Target, a double zinc ribbon protein from Planctomycetota: MLTIGTCRLCGAGPLGLRRCGVCRRVVVLCDECDAAWPTADTGVRPTYSIEGDMPCPGCRASLVSDGSGWATRDEALEASWDIPMDGLREVPANDPAPPLRGN

Starting nanobody: QVQLQESGGGLVQPGGSLRLSCAASGSSGPPPMMGWYRQDPGKGRELVALIFILGAAVYAGSVKGRFTISRDNAKNTVYLEMSSLKPEDTAVYYCNALERISPTKKEAFWGQGTQVTVSS

In silico complex, binder last:
Amino acid sequence: MLTIGTCRLCGAGPLGLRRCGVCRRVVVLCDECDAAWPTADTGVRPTYSIEGDMPCPGCRASLVSDGSGWATRDEALEASWDIPMDGLREVPANDPAPPLRGN
Amino acid sequence: QVQLQESGGGLVQPGGSLRLSCAASGSSGPPPMMGWYRQDPGKGRELVALIFILGAAVYAGSVKGRFTISRDNAKNTVYLEMSSLKPEDTAVYYCNALERISPTKKEAFWGQGTQVTVSS
């Protein structure tokens, strides 16, 4: 996944660029705590997980349904993503898990 | 599997205070997000408050300024301090936690609920 850094709400999750399957917007999603933001400004109030589902901050559709996924560089460019593309780095979506104690 | 145990509900007069607690057991570490929902009979569950592992909190507008959520990560426990209670706060309060169940999937886990009744 393309990431903009580490989530400050949980201190562990990569902040990935997530493509909504419905509105096709690229948003920020933490892969650990499910907090989501419509832009790279993670200082504002997030959208959050409801019953294990992830509502898109733009349209409220599921960020984990079919058609959603981690955005490619081309998809981020097409969505007119507002942060410098040189600030993005690619990480595995799910690193091999440490023992079930988190970090 | 994660199990959630609520406590601290009860009957209280308008303007009174209660403290709810919810302990998580069976998890491998502090849940990334914990919180409280409430439910009136015949309605869906409504968010009350959420707290992330580093202490950031989100509140429903109806409780902001009256309720405070906190957590103790060493005990895997979330608290809801309720003050200035109103009759409309009467509901069953459910503890909630987010837990990763596979490399690609997280699920919400729920307690059985604790009744809060605000009545004179």

Numbering runs sequentially along each chain, without an antibody scheme. The site combines the target's L9–G11 loop, its acidic D31–D34 stretch, its R45–G52 loop and its tail from N94. Initially, the binder's CDR2 covers target L9–G11 and Y48, while CDR3 offers R100 and K106 to the acidic stretch. All structures and binding effects here are model predictions, and experiments might disagree.

## Trial 1: CDR2

I53A with V58E tightens the binder's predicted hold, and this becomes the incumbent. E58 keeps valine's contact with target Y48 and adds a salt bridge to target R45, while the smaller A53 still touches target C10. Charge pairing is a plausible cause, but the pose also shifts, and neither substitution is tested alone.

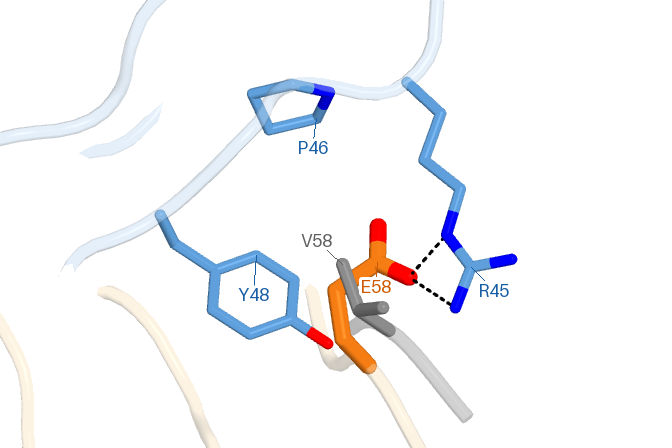
V58E beside target R45, P46 and Y48, with the old side chain gray, the new one orange and target residues blue. In every panel, a dashed line is a polar contact in that particular model; the text goes by what most predictions agree on, which may be fewer bonds.

## Trial 2: Across the CDRs

The P32N, L50V, L98V variant is predicted to bind far worse. P32 lay against target C10, E32 and C33, L50 against target Y48, and L98 against target C33 and D34. Shorter or more polar side chains may weaken this packing, but no reliable pose emerges to check.

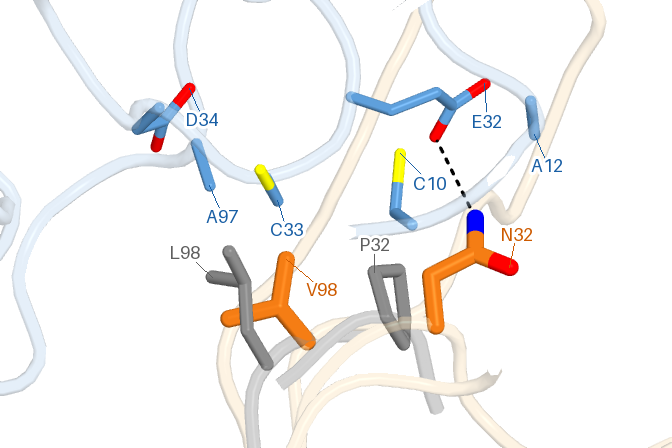
P32N and L98V near target C10, E32, C33 and D34.

## Trial 3: Positions 53 and 54

In this model, A53I with L54Q appears to leave the binder much worse at binding, and its placement is uncertain. L54 covered target L9–G11 and made a backbone hydrogen bond to L9. The starting design accommodated I53, so I suspect the polar glutamine more.

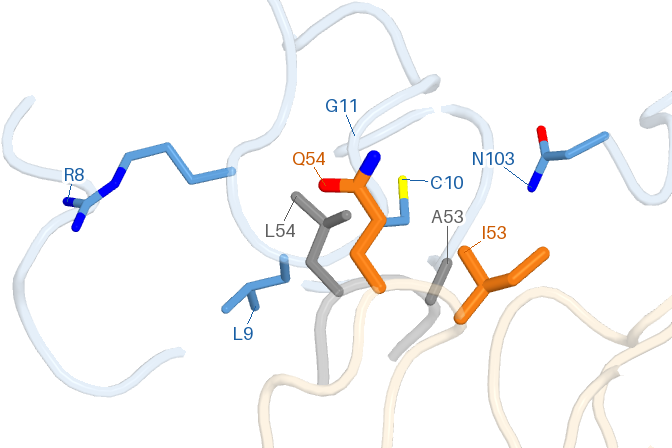
L54Q and A53I beside target L9, C10 and G11.

## Trial 4: CDR1 and CDR3

With P32A and A108Y, the binder is predicted to bind more strongly, and both carry forward. A32 retains target E32 and C33 but loses C10. Where A108 only touched target L100, tyrosine reaches target G52 and hydrogen-bonds to D34 and S49. That reach may outweigh binder R100's lost salt bridge to target D31.

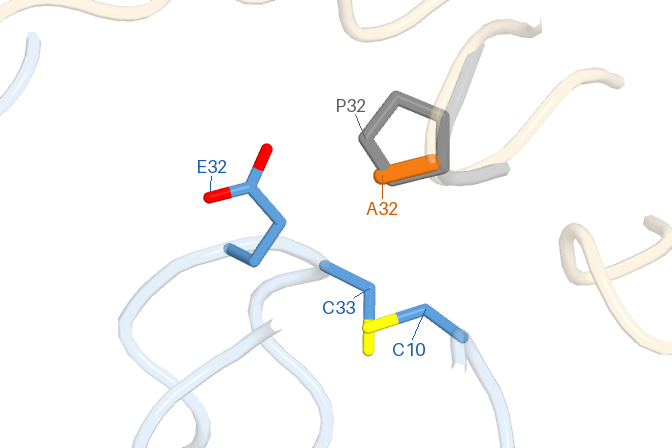
P32A beside target C10, E32 and C33.

## Trial 5: Positions 53 and 98

I read A53L with L98Y as a predicted loss for binding. L53 touches target C10 as alanine did, and Y98 keeps leucine's contacts while adding a hydrogen bond to target D34. However, the binder's Y108 loses its bond to D34, and its Y37 lets go of target E51. The contacts do not single out either substitution.

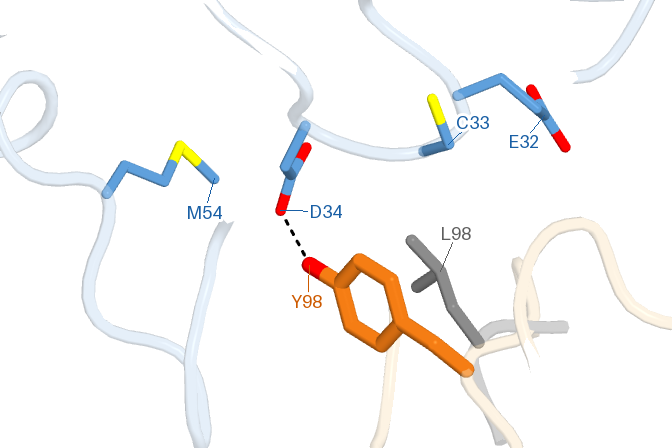
L98Y beside target C33 and D34.

## Trial 6: The CDR2 tip

A53S with L54F leaves the modelled hold far looser than the incumbent's. F54 preserves leucine's contacts with target L9–G11, backbone bond included, whereas S53 only grazes the C10 that alanine rested on. A poorer fit is possible, but so small a contact change hardly explains the drop.

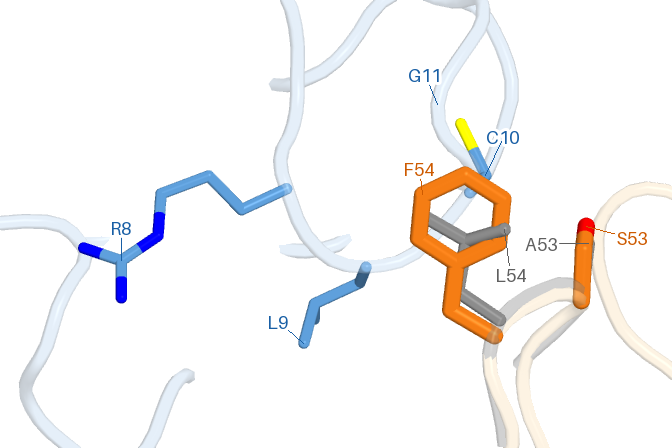
L54F and A53S beside target L9, C10 and G11.

## Trial 7: Along CDR3

The L98Y, T104N, K105Y variant is predicted to bind better, and becomes the incumbent. Y98 gives up target C33 but hydrogen-bonds to D34. N104 bonds to target N94, which threonine scarcely reached, and Y105 trades lysine's backbone bond to N94 for packing on target A97. Binder R100 regains its salt bridge to target D31, although Y108 loses its bonds to target D34 and S49. L98Y also appeared in trial 5, so its partners evidently matter.

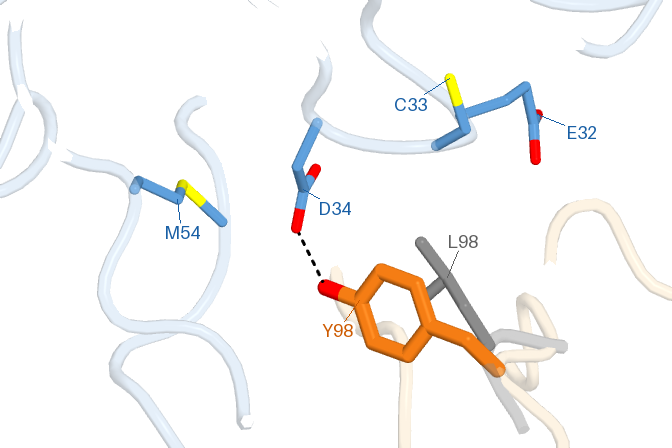
L98Y near target E32, C33 and D34.

## Trial 8: Positions 98 and 105

Y98N with Y105M appears to leave the modelled binder much worse at binding. The short N98 bonds to the backbone of target E32 instead of reaching D34, and M105 hardly meets target A97. Binder N104 also loses its bond to target N94. The rings may supply reach and surface that their replacements lack.

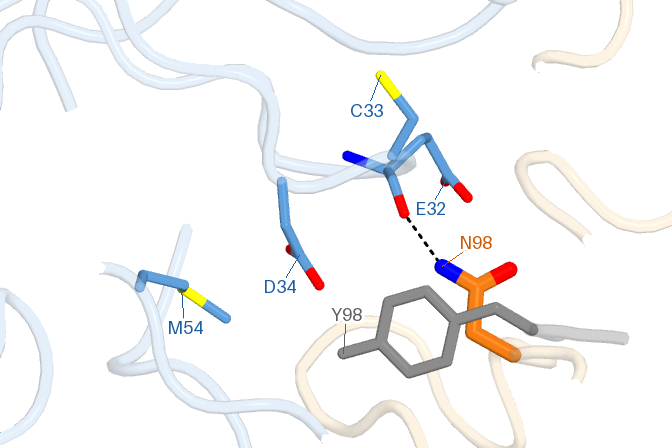
Y98N near target E32 and D34.

## Trial 9: Positions 54 and 98

With L54W and Y98F, the binder is expected to bind far more weakly, and no dependable pose appears. Tryptophan may crowd the target's L9–G11 loop, where leucine fitted, and phenylalanine lacks the hydroxyl for bonding to target D34. Either could be responsible.

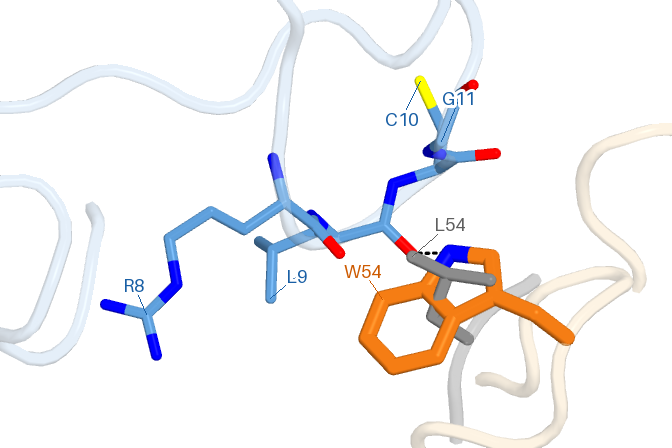
L54W beside target L9, C10 and G11.

## Trial 10: Positions 53 and 105

A53L with Y105R comes out as a predicted loss. L53 still touches target C10 but lacks the backbone bond that A53 now makes to target L9. R105 moves from target A97 to L100, and the bond between binder N104 and target N94 disappears. Both trials containing L53 fare worse, hinting that bulk is unhelpful here.

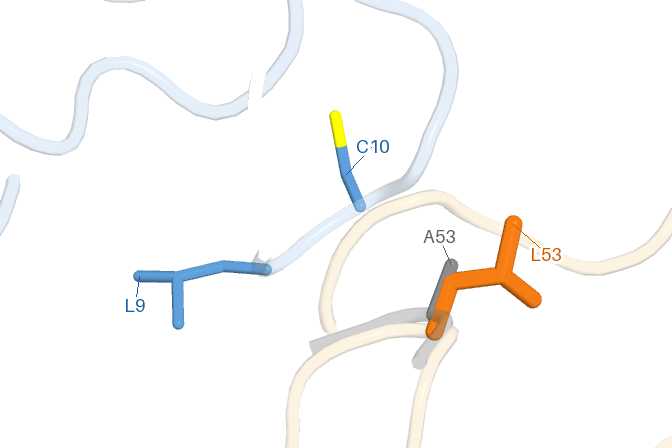
A53L beside target L9 and C10.

## Trial 11: Positions 32 and 98

A32R with Y98N greatly loosens the predicted hold. R32 keeps alanine's contacts, extends to target C10 and A12, and forms a salt bridge with target E32. But N98 again abandons target D34 for the E32 backbone, and binder N104 again loses its bond to target N94. An added salt bridge does not guarantee a better interface.

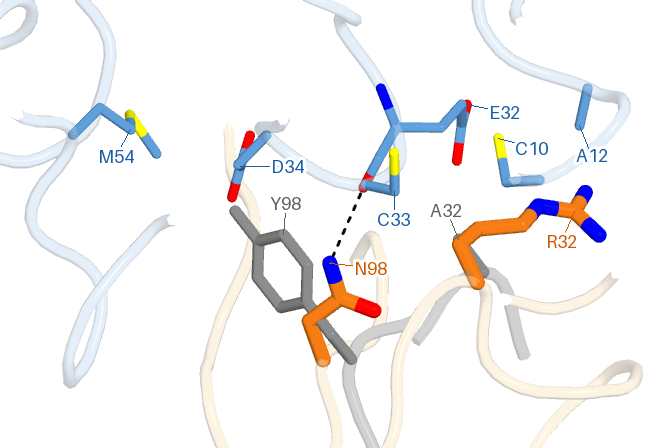
A32R and Y98N near target C10, A12, E32 and D34.

## Trial 12: Positions 55, 100 and 105

The G55A, R100L, Y105H variant is expected to bind far worse. Binder L100 touches target E32 and N94 but cannot replace arginine's salt bridges to target D31 and E32 or its bond to D31's backbone. G55 only brushed target L9 and Y105 rested on target A97, and neither replacement keeps a stable contact. Losing positive charge beside an acidic patch seems the likeliest cost.

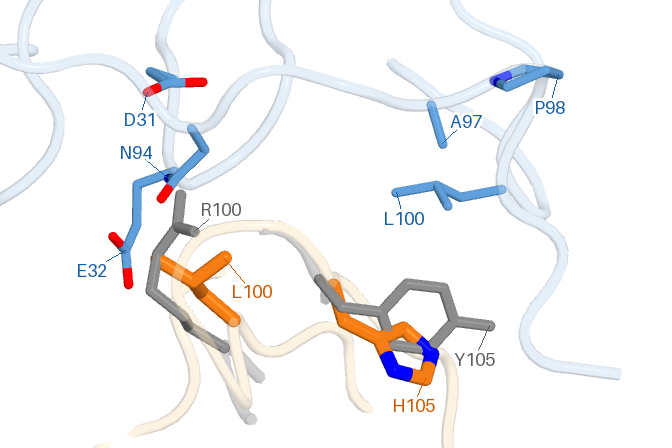
R100L and Y105H near target D31, E32, N94 and A97.

## Trial 13: Positions 50 and 53

In the model, L50K with A53P leaves the binder much worse at binding, with no trustworthy pose. Lysine brings charge where leucine lay against target Y48. Proline lacks a backbone NH and may disrupt the bond between position 53 and target L9.

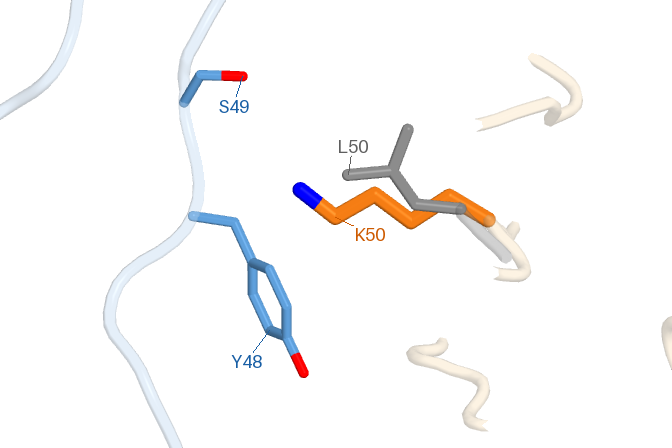
L50K beside target Y48 and S49.

## Trial 14: Positions 32 and 108

With A32I and Y108H, predicted binding is far weaker than the incumbent's. I32 touches target E32 and C33 just as alanine did. Y108 had been bonding to the backbone of target E51 and G52, whereas H108 merely rests on target I50, perhaps for lack of reach. Binder R100 also loses its salt bridge to target D31.

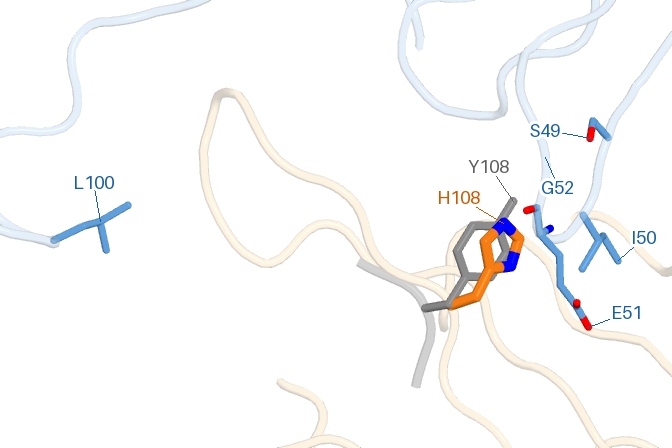
Y108H beside target I50, E51 and G52.

## Trial 15: Positions 103 and 108

I take P103T with Y108L to be a large predicted loss. Proline's faint contact with target N94 vanishes, as does binder N104's bond there. L108 still packs against target E51, but its side chain cannot hydrogen-bond. Losing tyrosine's bonds, or proline's stiffening of CDR3, could each contribute.

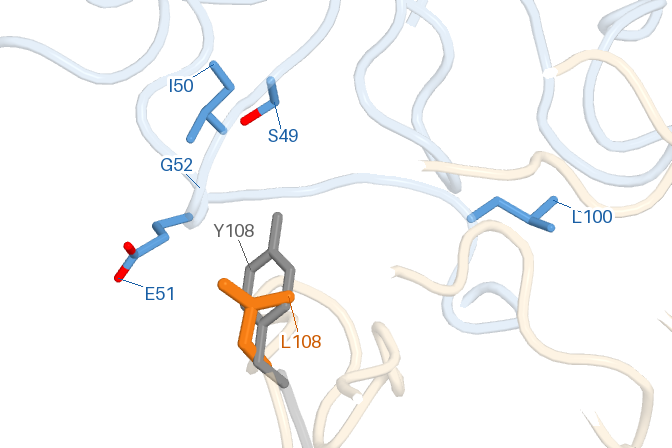
Y108L beside target E51 and G52.

## Trial 16: Positions 52 and 107

F52M with E107L leaves the computed hold far looser. M52 keeps phenylalanine's contacts with target L9 and C33, and L107 retains target L100 while adding G102. Elsewhere, binder A32 loses target E32, and Y108 its bond to target G52. A rigid ring at 52 may seat the binder better, though these contacts explain little.

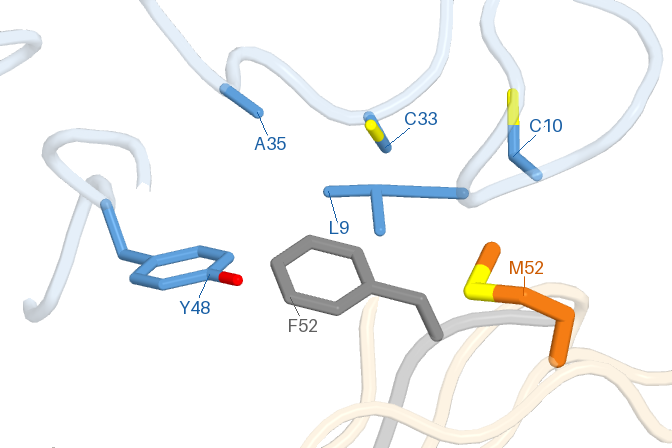
F52M near target L9, C10 and C33.

## What this target wants

The best design comes from trial 7. It carries P32A, I53A, V58E, L98Y, T104N, K105Y and A108Y, has a confidently modelled interface, and is predicted to bind far better than the start.

Final sequence: QVQLQESGGGLVQPGGSLRLSCAASGSSGPPAMMGWYRQDPGKGRELVALIFALGAAEYAGSVKGRFTISRDNAKNTVYLEMSSLKPEDTAVYYCNAYERISPNYKEYFWGQGTQVTVSS

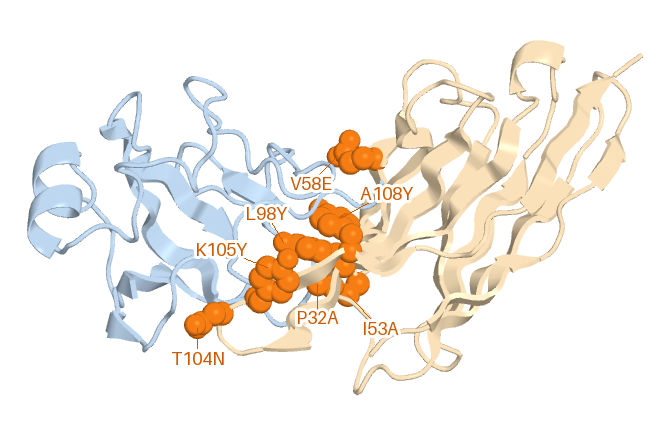
The final complex, with the target pale blue, the binder pale orange and side chains that differ from the start as orange spheres.

Because substitutions always came in groups, individual preferences remain inferences. The predictions favor a nonpolar CDR2 surface, with L50 against target Y48, F52 against L9 and C33, and a small A53 and aliphatic L54 on the L9–G11 loop. They also favor complementary charges: binder E58 facing target R45, and binder R100 and K106 facing D31, E32 and D34.

In CDR3, the preferred residues combine packing with hydrogen bonding: Y98 to target D34, Y108 to the E51–G52 backbone, and N104 to N94, with Y105 resting on A97. Alanine suffices at binder position 32.

The predictions argue against polar or aromatic replacements for L54, shortening or charging L50, and removing R100's charge. They also discourage leucine or proline at 53 and giving up the aromatic residues at 52, 98, 105 and 108.